Tuning a minibinder against a Vibrio NTF2 family protein

The target is a nuclear transport factor 2 family protein from Vibrio, possibly just one domain of it.

Target sequence: MMLSINKYVIAAALSLITMSAHANTAPSCNNEQVCKFGMAAEDAFFEGWATGDWDMFRDMLKKDDLIFQFPDGPFKGRALGKEGYNNINLWIDHHIEMKNRIHESVRNQRFGIDDWYYFADEAKGHFYGKDYVGSHMIGFRFENDKIVEYREYVGDLTDWK

The starting binder has 92 residues: MSEVEKFKEIYEEVKEQYEEKGSISEAELDDLINKARIALSKEYYMIPDDDDEENVERKEEIDEKVAKLKKLNVDLPDLTPDEVFDAIKEIL

The predicted pose of the binder on its target:
């Protein structure tokens, strides 16, 4: 009985490790520094989604000087400066409080061009008590090592109907 | 208890503390406005995402309240604490 339980636990752990190891493509870069900062921000972003600990990602946001552009819902719009910084932090706080998570993301397109780092993903998670599946394109614009613009696009056929 | 009803309890506690102390900072007022916005955002995402007219109208009402609270965040430096408390109560 104990050996059978341990066998299933080991197999589940190995499956999770294998899935994580195959997830993402290497970024295409014309600016090595922006790609370095962008990959670090992407890691912090998905750590926030995976665990609810967004502290590393928040630390990369330029305080009171950030453009937040979001496509839908109560956080929709383009907000600048102090307002933009407030809005992205409220958006993060909302997802923490709702215990919304992304536990799988495959980044099939990743690139750093000039001061922008972009990725597109297919993601799976748990939002508002339900299974979630979504496709996104997200951009971070950098000044030095700080994010000064967050931009998100959601490709959804319902938007053009 | 709805998220807005839970927020109203927080609102009353903060208002009572302000009335007892005689002062409240701009940062504390901004935080209160932000808590109202979070309460509304939670209610928004609990409404079914469908074409039912009642659900659409509820989302639109929340959008209007959120827009007013966003403006309140921006206007905050030009308002007294009493004006901010009154605005939050009227919006919700």
């Amino acid at each position: 009985m104990m050996l059978s339980i341990n066998k299933y636990v080991i197999a589940a752990a190995l499956s999770l490790i294998t899935m994580s190891a195959h997830a993402n493509t290497a970024p295409s870069c014309n600016n090595e520094q922006v790609c370095k900062f962008g990959m670090a921000a992407e890691d912090a972003f998905f750590e926030g989604w995976a665990t609810g600990d967004w502290d590393m990602f928040r630390d990369m946001l330029k305080k009171d000087d950030l453009i937040f552009q979001f496509p839908d819902g109560p956080f929709k719009g383009r907000a600048l400066g102090k307002e933009g910084y407030n809005n992205i932090n409220l958006w993060i706080d909302h997802h923490i409080e709702m215990k919304n998570r992304i536990h799988e993301s495959v980044r099939n397109q990743r690139f750093g061009i000039d001061d922008w780092y972009y990725f597109a993903d297919e993601a799976k998670g748990h939002f508002y008590g339900k299974d979630y599946v979504g496709s996104h394109m997200i951009g971070f614009r950098f000044e030095n090592d700080k994010i000064v613009e967050y931009r998100e696009y959601v490709g959804d056929l319902t938007d053009w109907k | 208890m709805s998220e807005v009803e839970k927020f109203k309890e927080i609102y009353e506690e903060v208002k009572e503390q302000y009335e007892e102390k005689g002062s409240i900072s701009e940062a504390e007022l901004d935080d209160l406005i932000n808590k109202a916005r979070i309460a509304l955002s939670k209610e928004y995402y609990m409404i079914p995402d469908d074409d039912d007219e009642e659900n659409v109208e509820r989302k639109e009402e929340i959008d209007e309240k959120v827009a007013k609270l966003k403006k309140l965040n921006v206007d905050l430096p030009d308002l007294t604490p009493d004006e901010v408390f009154d605005a939050i109560k009227e919006i919700l």

The site combines a helical face of the target, including N86, N87, L90, H94 and E97, with loop residues such as P74, F75 and Y128. The binder meets it with helices 2 and 3. All structures and outcomes here come from computation, with no laboratory measurement behind them. Every mutation is in the binder, and each mutant is built on and compared with the running best.

What does R37E/S41A do to the starting design? Prediction: it scores far below. R37 hydrogen-bonds to target N87 and leans on L90, while S41 hydrogen-bonds to target H94. With the charge reversed and the hydroxyl gone, the model cannot place the binder reliably.

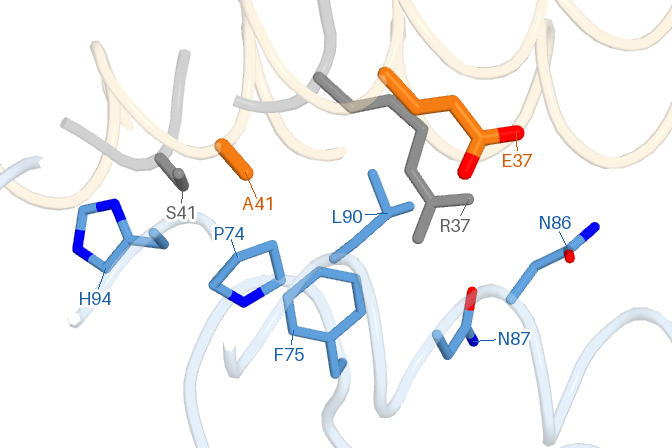
R37E and S41A near target P74, N87, L90 and H94, with old side chains gray, new ones orange and target residues blue. The close-ups each come from a single predicted structure, whose polar contacts are dashed; the description keeps to bonds found in a majority of the models.

How about I38Y/Y44E? Prediction: the modelled interface deteriorates sharply, leaving no dependable pose. I38 rests on target L90, and Y44 covers target G73 and P74. Tyrosine may crowd the first spot, and glutamate may suit the second poorly.

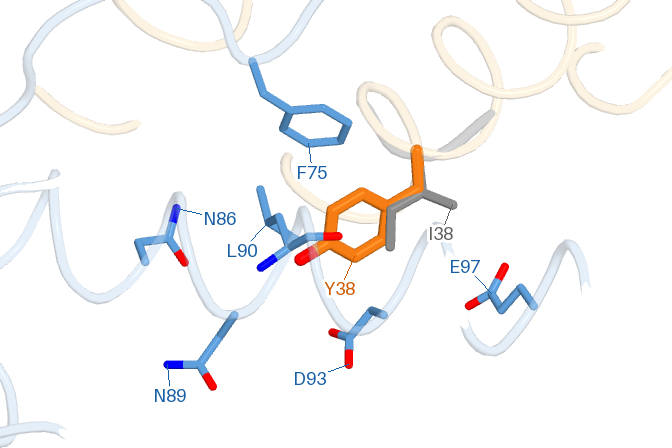
I38Y, overlaid on the earlier pose, near target L90, D93 and E97.

And D30N/S41A? Prediction: the calculation favors it, and it becomes the running best. D30 only grazes target N86, whereas N30 hydrogen-bonds to it. A41 gives up serine's hydrogen bond but still nestles against target P74, F75 and H94. Binder K70 also loses its bond to the target's P74 backbone. The new amide contact may outweigh these losses, though neither mutation is tested alone.

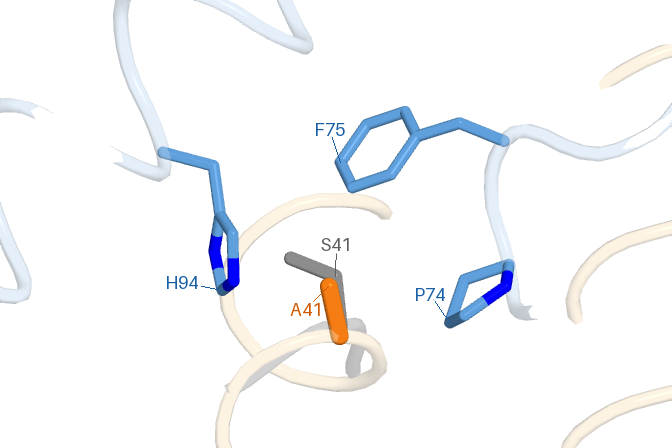
S41A beside target P74, F75 and H94.

With N30 and A41 carried forward, how does N30T/Y44I fare? Prediction: it is much less likely to bind, by the model, and its placement is uncertain. Threonine may be too short to reach target N86, and isoleucine lacks the flat ring that lies over target G73 and P74.

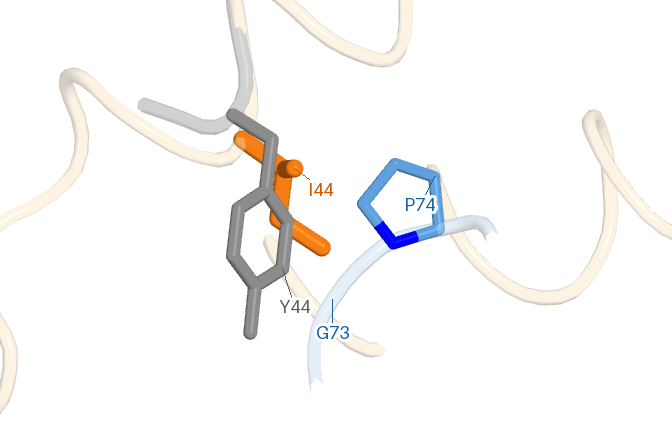
Y44I beside target G73 and P74.

What happens with R37A/A41K? Prediction: the calculation strongly disfavors it and finds no convincing pose. Alanine cannot make arginine's hydrogen bond to target N87. Lysine, meanwhile, brings a long charged chain to where a methyl group fits among target P74, F75 and H94.

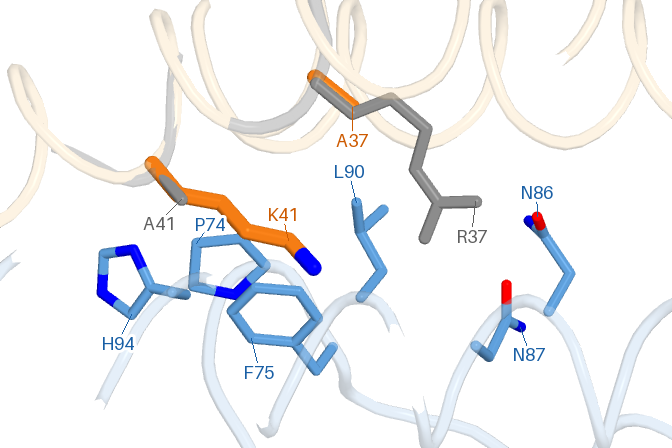
R37A and A41K, overlaid on the earlier pose, near target P74, F75, N87 and H94.

What about Y45W/V74E? Prediction: it falls far below the running best, with no trustworthy docking. Y45 sits among target P74, H94 and Y128, where tryptophan may be too bulky. Binder V74, on helix 3, touches target E83, so a glutamate there could bring like charges together.

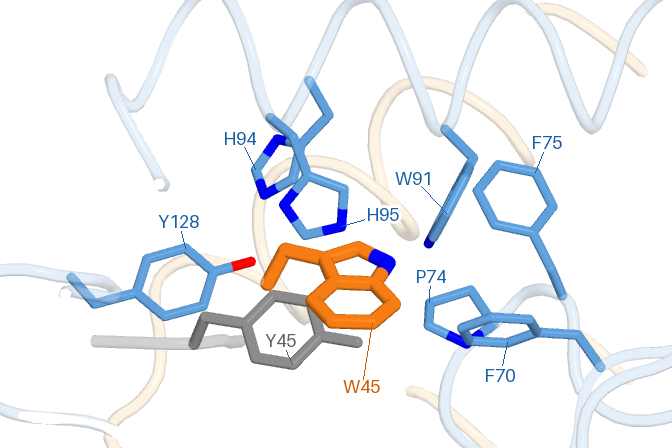
Y45W near target P74, H94 and Y128.

How does R37H/Y45R compare? Prediction: the modelled interface deteriorates badly, and the pose is unresolved. Histidine lacks arginine's reach toward target N87, and arginine at 45 puts a flexible charge where an aromatic ring meets other rings.

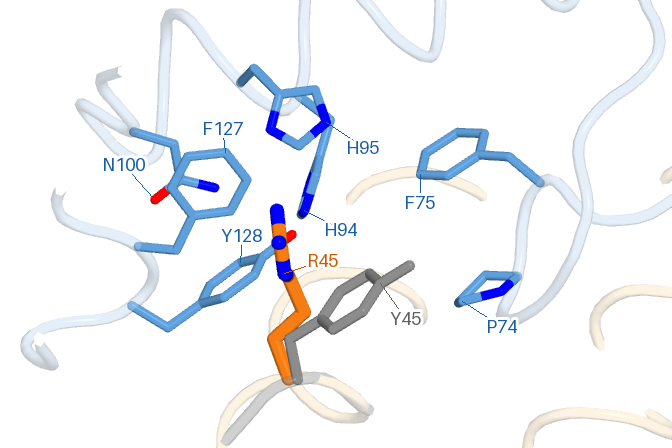
Y45R, overlaid on the earlier pose, near target P74, H94 and Y128.

What comes of N34D/I38V? Prediction: it is strongly disfavored, with no settled pose. N34 hydrogen-bonds to target N86 and touches L90, and aspartate keeps its shape but loses its donor group. Valine shortens a side chain that now contacts both L90 and H94 on the target.

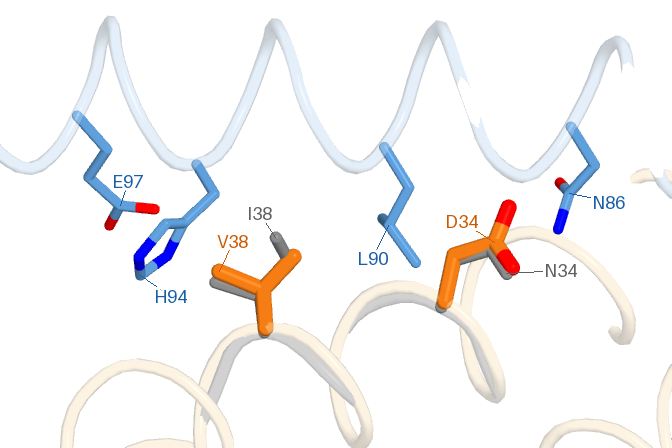
N34D and I38V, overlaid on the earlier pose, near target N86, L90 and H94.

Where does N34F/K42Q land? Prediction: it scores far below the running best and cannot be positioned reliably. Phenylalanine has no side-chain hydrogen bond to offer target N86. K42 lies along target E97 and M98 and forms a salt bridge with E97, which neutral glutamine cannot do.

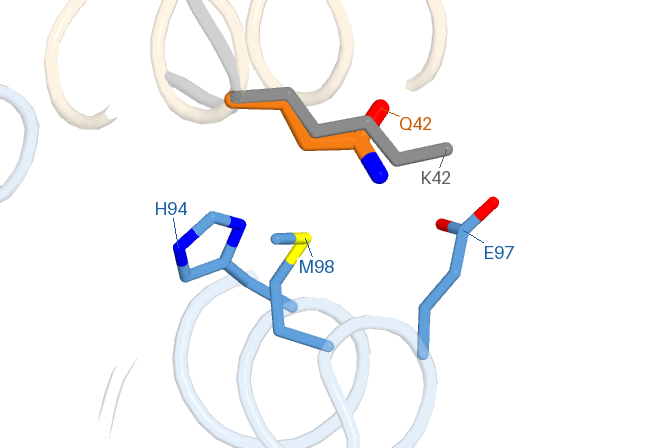
K42Q, overlaid on the earlier pose, near target H94, E97 and M98.

What does the model make of Y45E/K70Q? Prediction: binding is much less likely. E45 keeps contact with target Y128 but loses P74 and H94. Q70 drops lysine's hydrogen bond to the target's K76 backbone and only brushes E83 and N87. A new bond from binder N73 to target N86 apparently does not compensate.

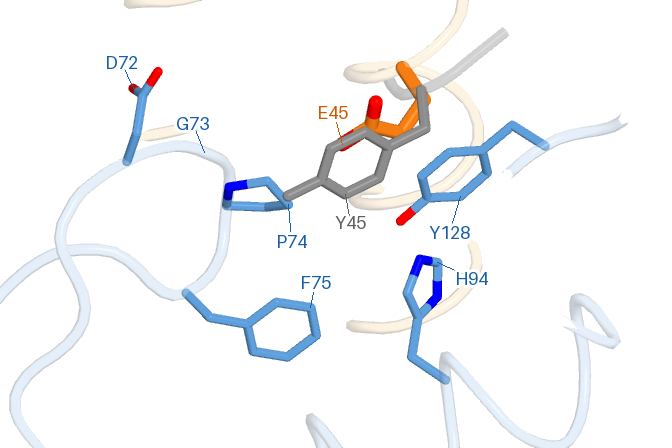
Y45E near target P74, H94 and Y128.

How does N30D/Y45F do? Prediction: the calculation disfavors it by a wide margin. Returning to aspartate loses the hydrogen bond to target N86, and binder I38 slips away from target H94. F45 keeps tyrosine's contacts with target P74, H94 and Y128, so the contacts do not show whether the missing hydroxyl matters.

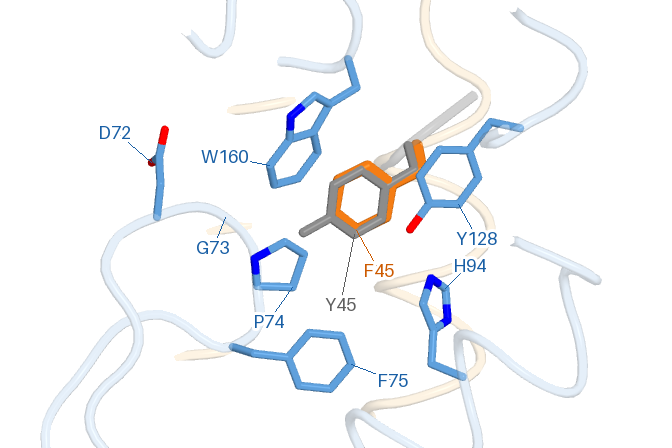
Y45F near target P74, H94 and Y128.

And Y45H/M46F? Prediction: it scores far lower, without a reliable pose. Histidine's smaller, more polar ring may fill the space between target P74, H94 and Y128 less well. M46 has no consistent target contact, so phenylalanine's part is unclear.

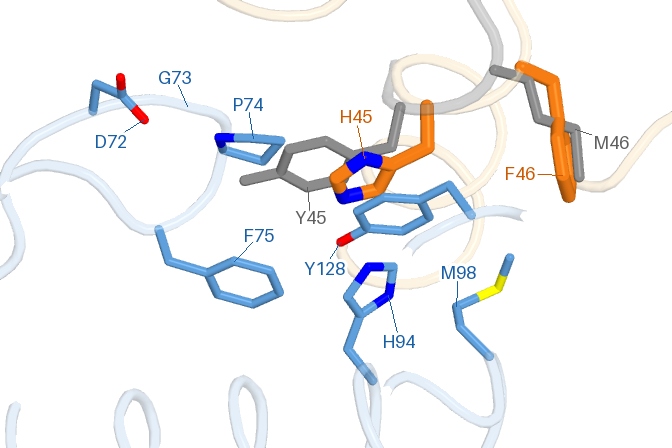
Y45H and M46F, overlaid on the earlier pose, near target P74, H94, M98 and Y128.

What follows from N34A/Y45N? Prediction: the modelled interface deteriorates steeply, and the binder's position is in doubt. Alanine removes the amide that bonds to target N86, while asparagine offers little of tyrosine's broad surface to target P74, H94 and Y128.

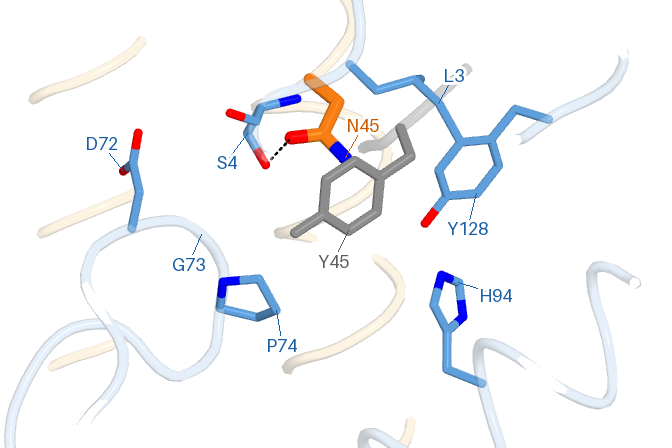
Y45N near target P74, H94 and Y128.

How about I38L/D63E? Prediction: it scores far above the running best and takes its place. L38 keeps the contacts with target L90 and H94 and adds D93, and binder K70 regains its hydrogen bond to the target's P74 backbone. Leucine branches farther from the backbone than isoleucine, which may fit this face better and also suits a helix. Position 63 makes no lasting target contact either way, so leucine is the likelier cause, though it is not isolated.

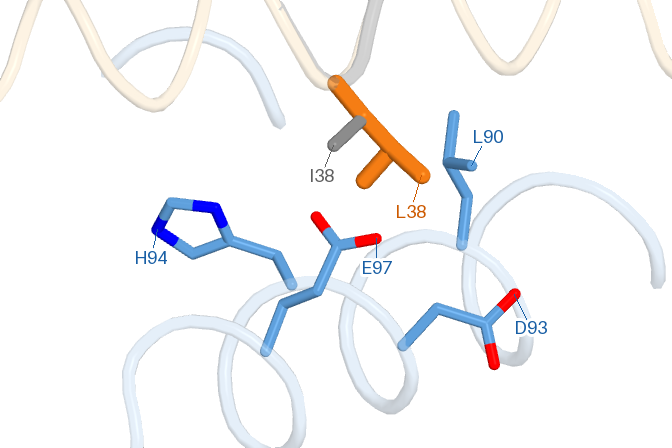
I38L beside target L90, D93, H94 and E97.

With L38 and E63 carried forward too, what does R37N/K70E do? Prediction: it is far less likely to bind, by the model, which finds no firm pose. Asparagine may fall short of target N87. Glutamate cannot replace lysine as a hydrogen-bond donor to the target backbone at P74 and K76.

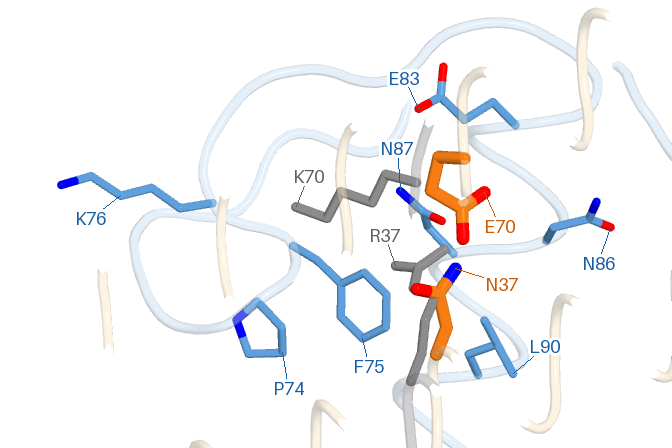
R37N and K70E near target P74, K76, N87 and L90.

What about R37E/A41G? Prediction: the calculation heavily disfavors it, and the docking is uncertain. Glutamate again replaces the arginine that bonds to target N87. Glycine removes the methyl group facing target P74, F75 and H94 and may loosen helix 2.

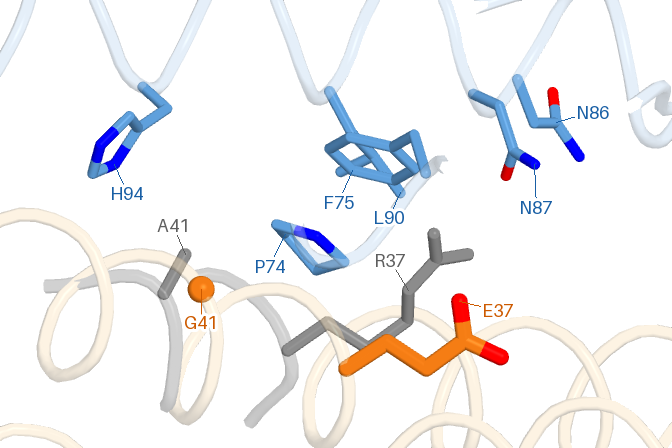
R37E and A41G near target P74, F75, N87 and H94.

How does Y44K/K70A fare? Prediction: it scores well below the running best, a large drop with no credible pose. Lysine takes away the ring over target G73 and P74, and alanine cannot reach the backbone at target P74 and K76. Both mutations probably weaken the hold on the same loop.

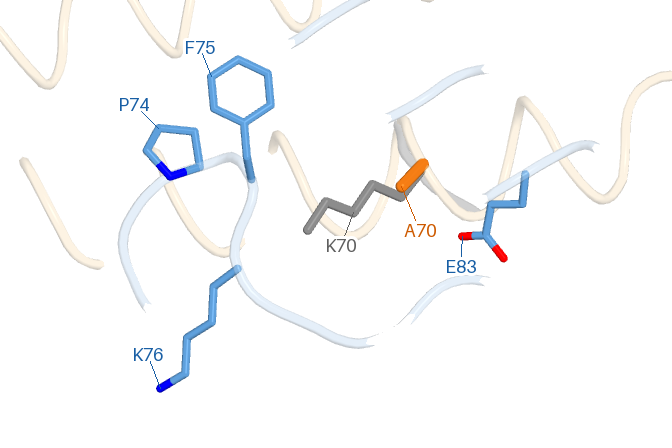
K70A, overlaid on the earlier pose, near target P74, K76 and E83.

The best design overall carries D30N/I38L/S41A/D63E. It scores far above the start, and its predicted interface is confident.

Final sequence: MSEVEKFKEIYEEVKEQYEEKGSISEAELNDLINKARLALAKEYYMIPDDDDEENVERKEEIEEKVAKLKKLNVDLPDLTPDEVFDAIKEIL

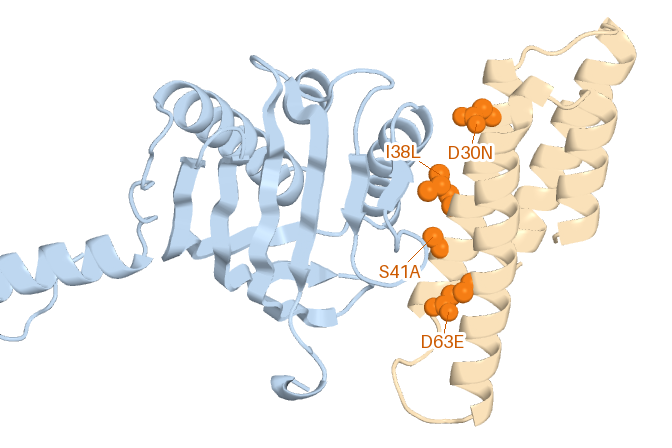
The final complex, target pale blue and binder pale orange, with side chains that differ from the start as orange spheres.

So what does this target want? Because the mutations come in pairs, each preference is an inference. Along the target's helical face, the predictions favor amides at binder positions 30 and 34 for N86, arginine at 37 for N87, leucine at 38 against L90, D93 and H94, and lysine at 42 for E97. Around the target's P74 loop, they favor a small alanine at 41, tyrosines at 44 and 45, and lysine at 70 to bond with the backbone. Binder V66 and V74 add contacts with target P74 and E83, respectively.

The predictions argue against replacing R37, K70 or either tyrosine, since every mutant that does so falls sharply, even with another aromatic ring at 45. They also discourage acids at 30, 34 and 74, tyrosine or valine at 38, lysine or glycine at 41, and losing the positive charge at 42.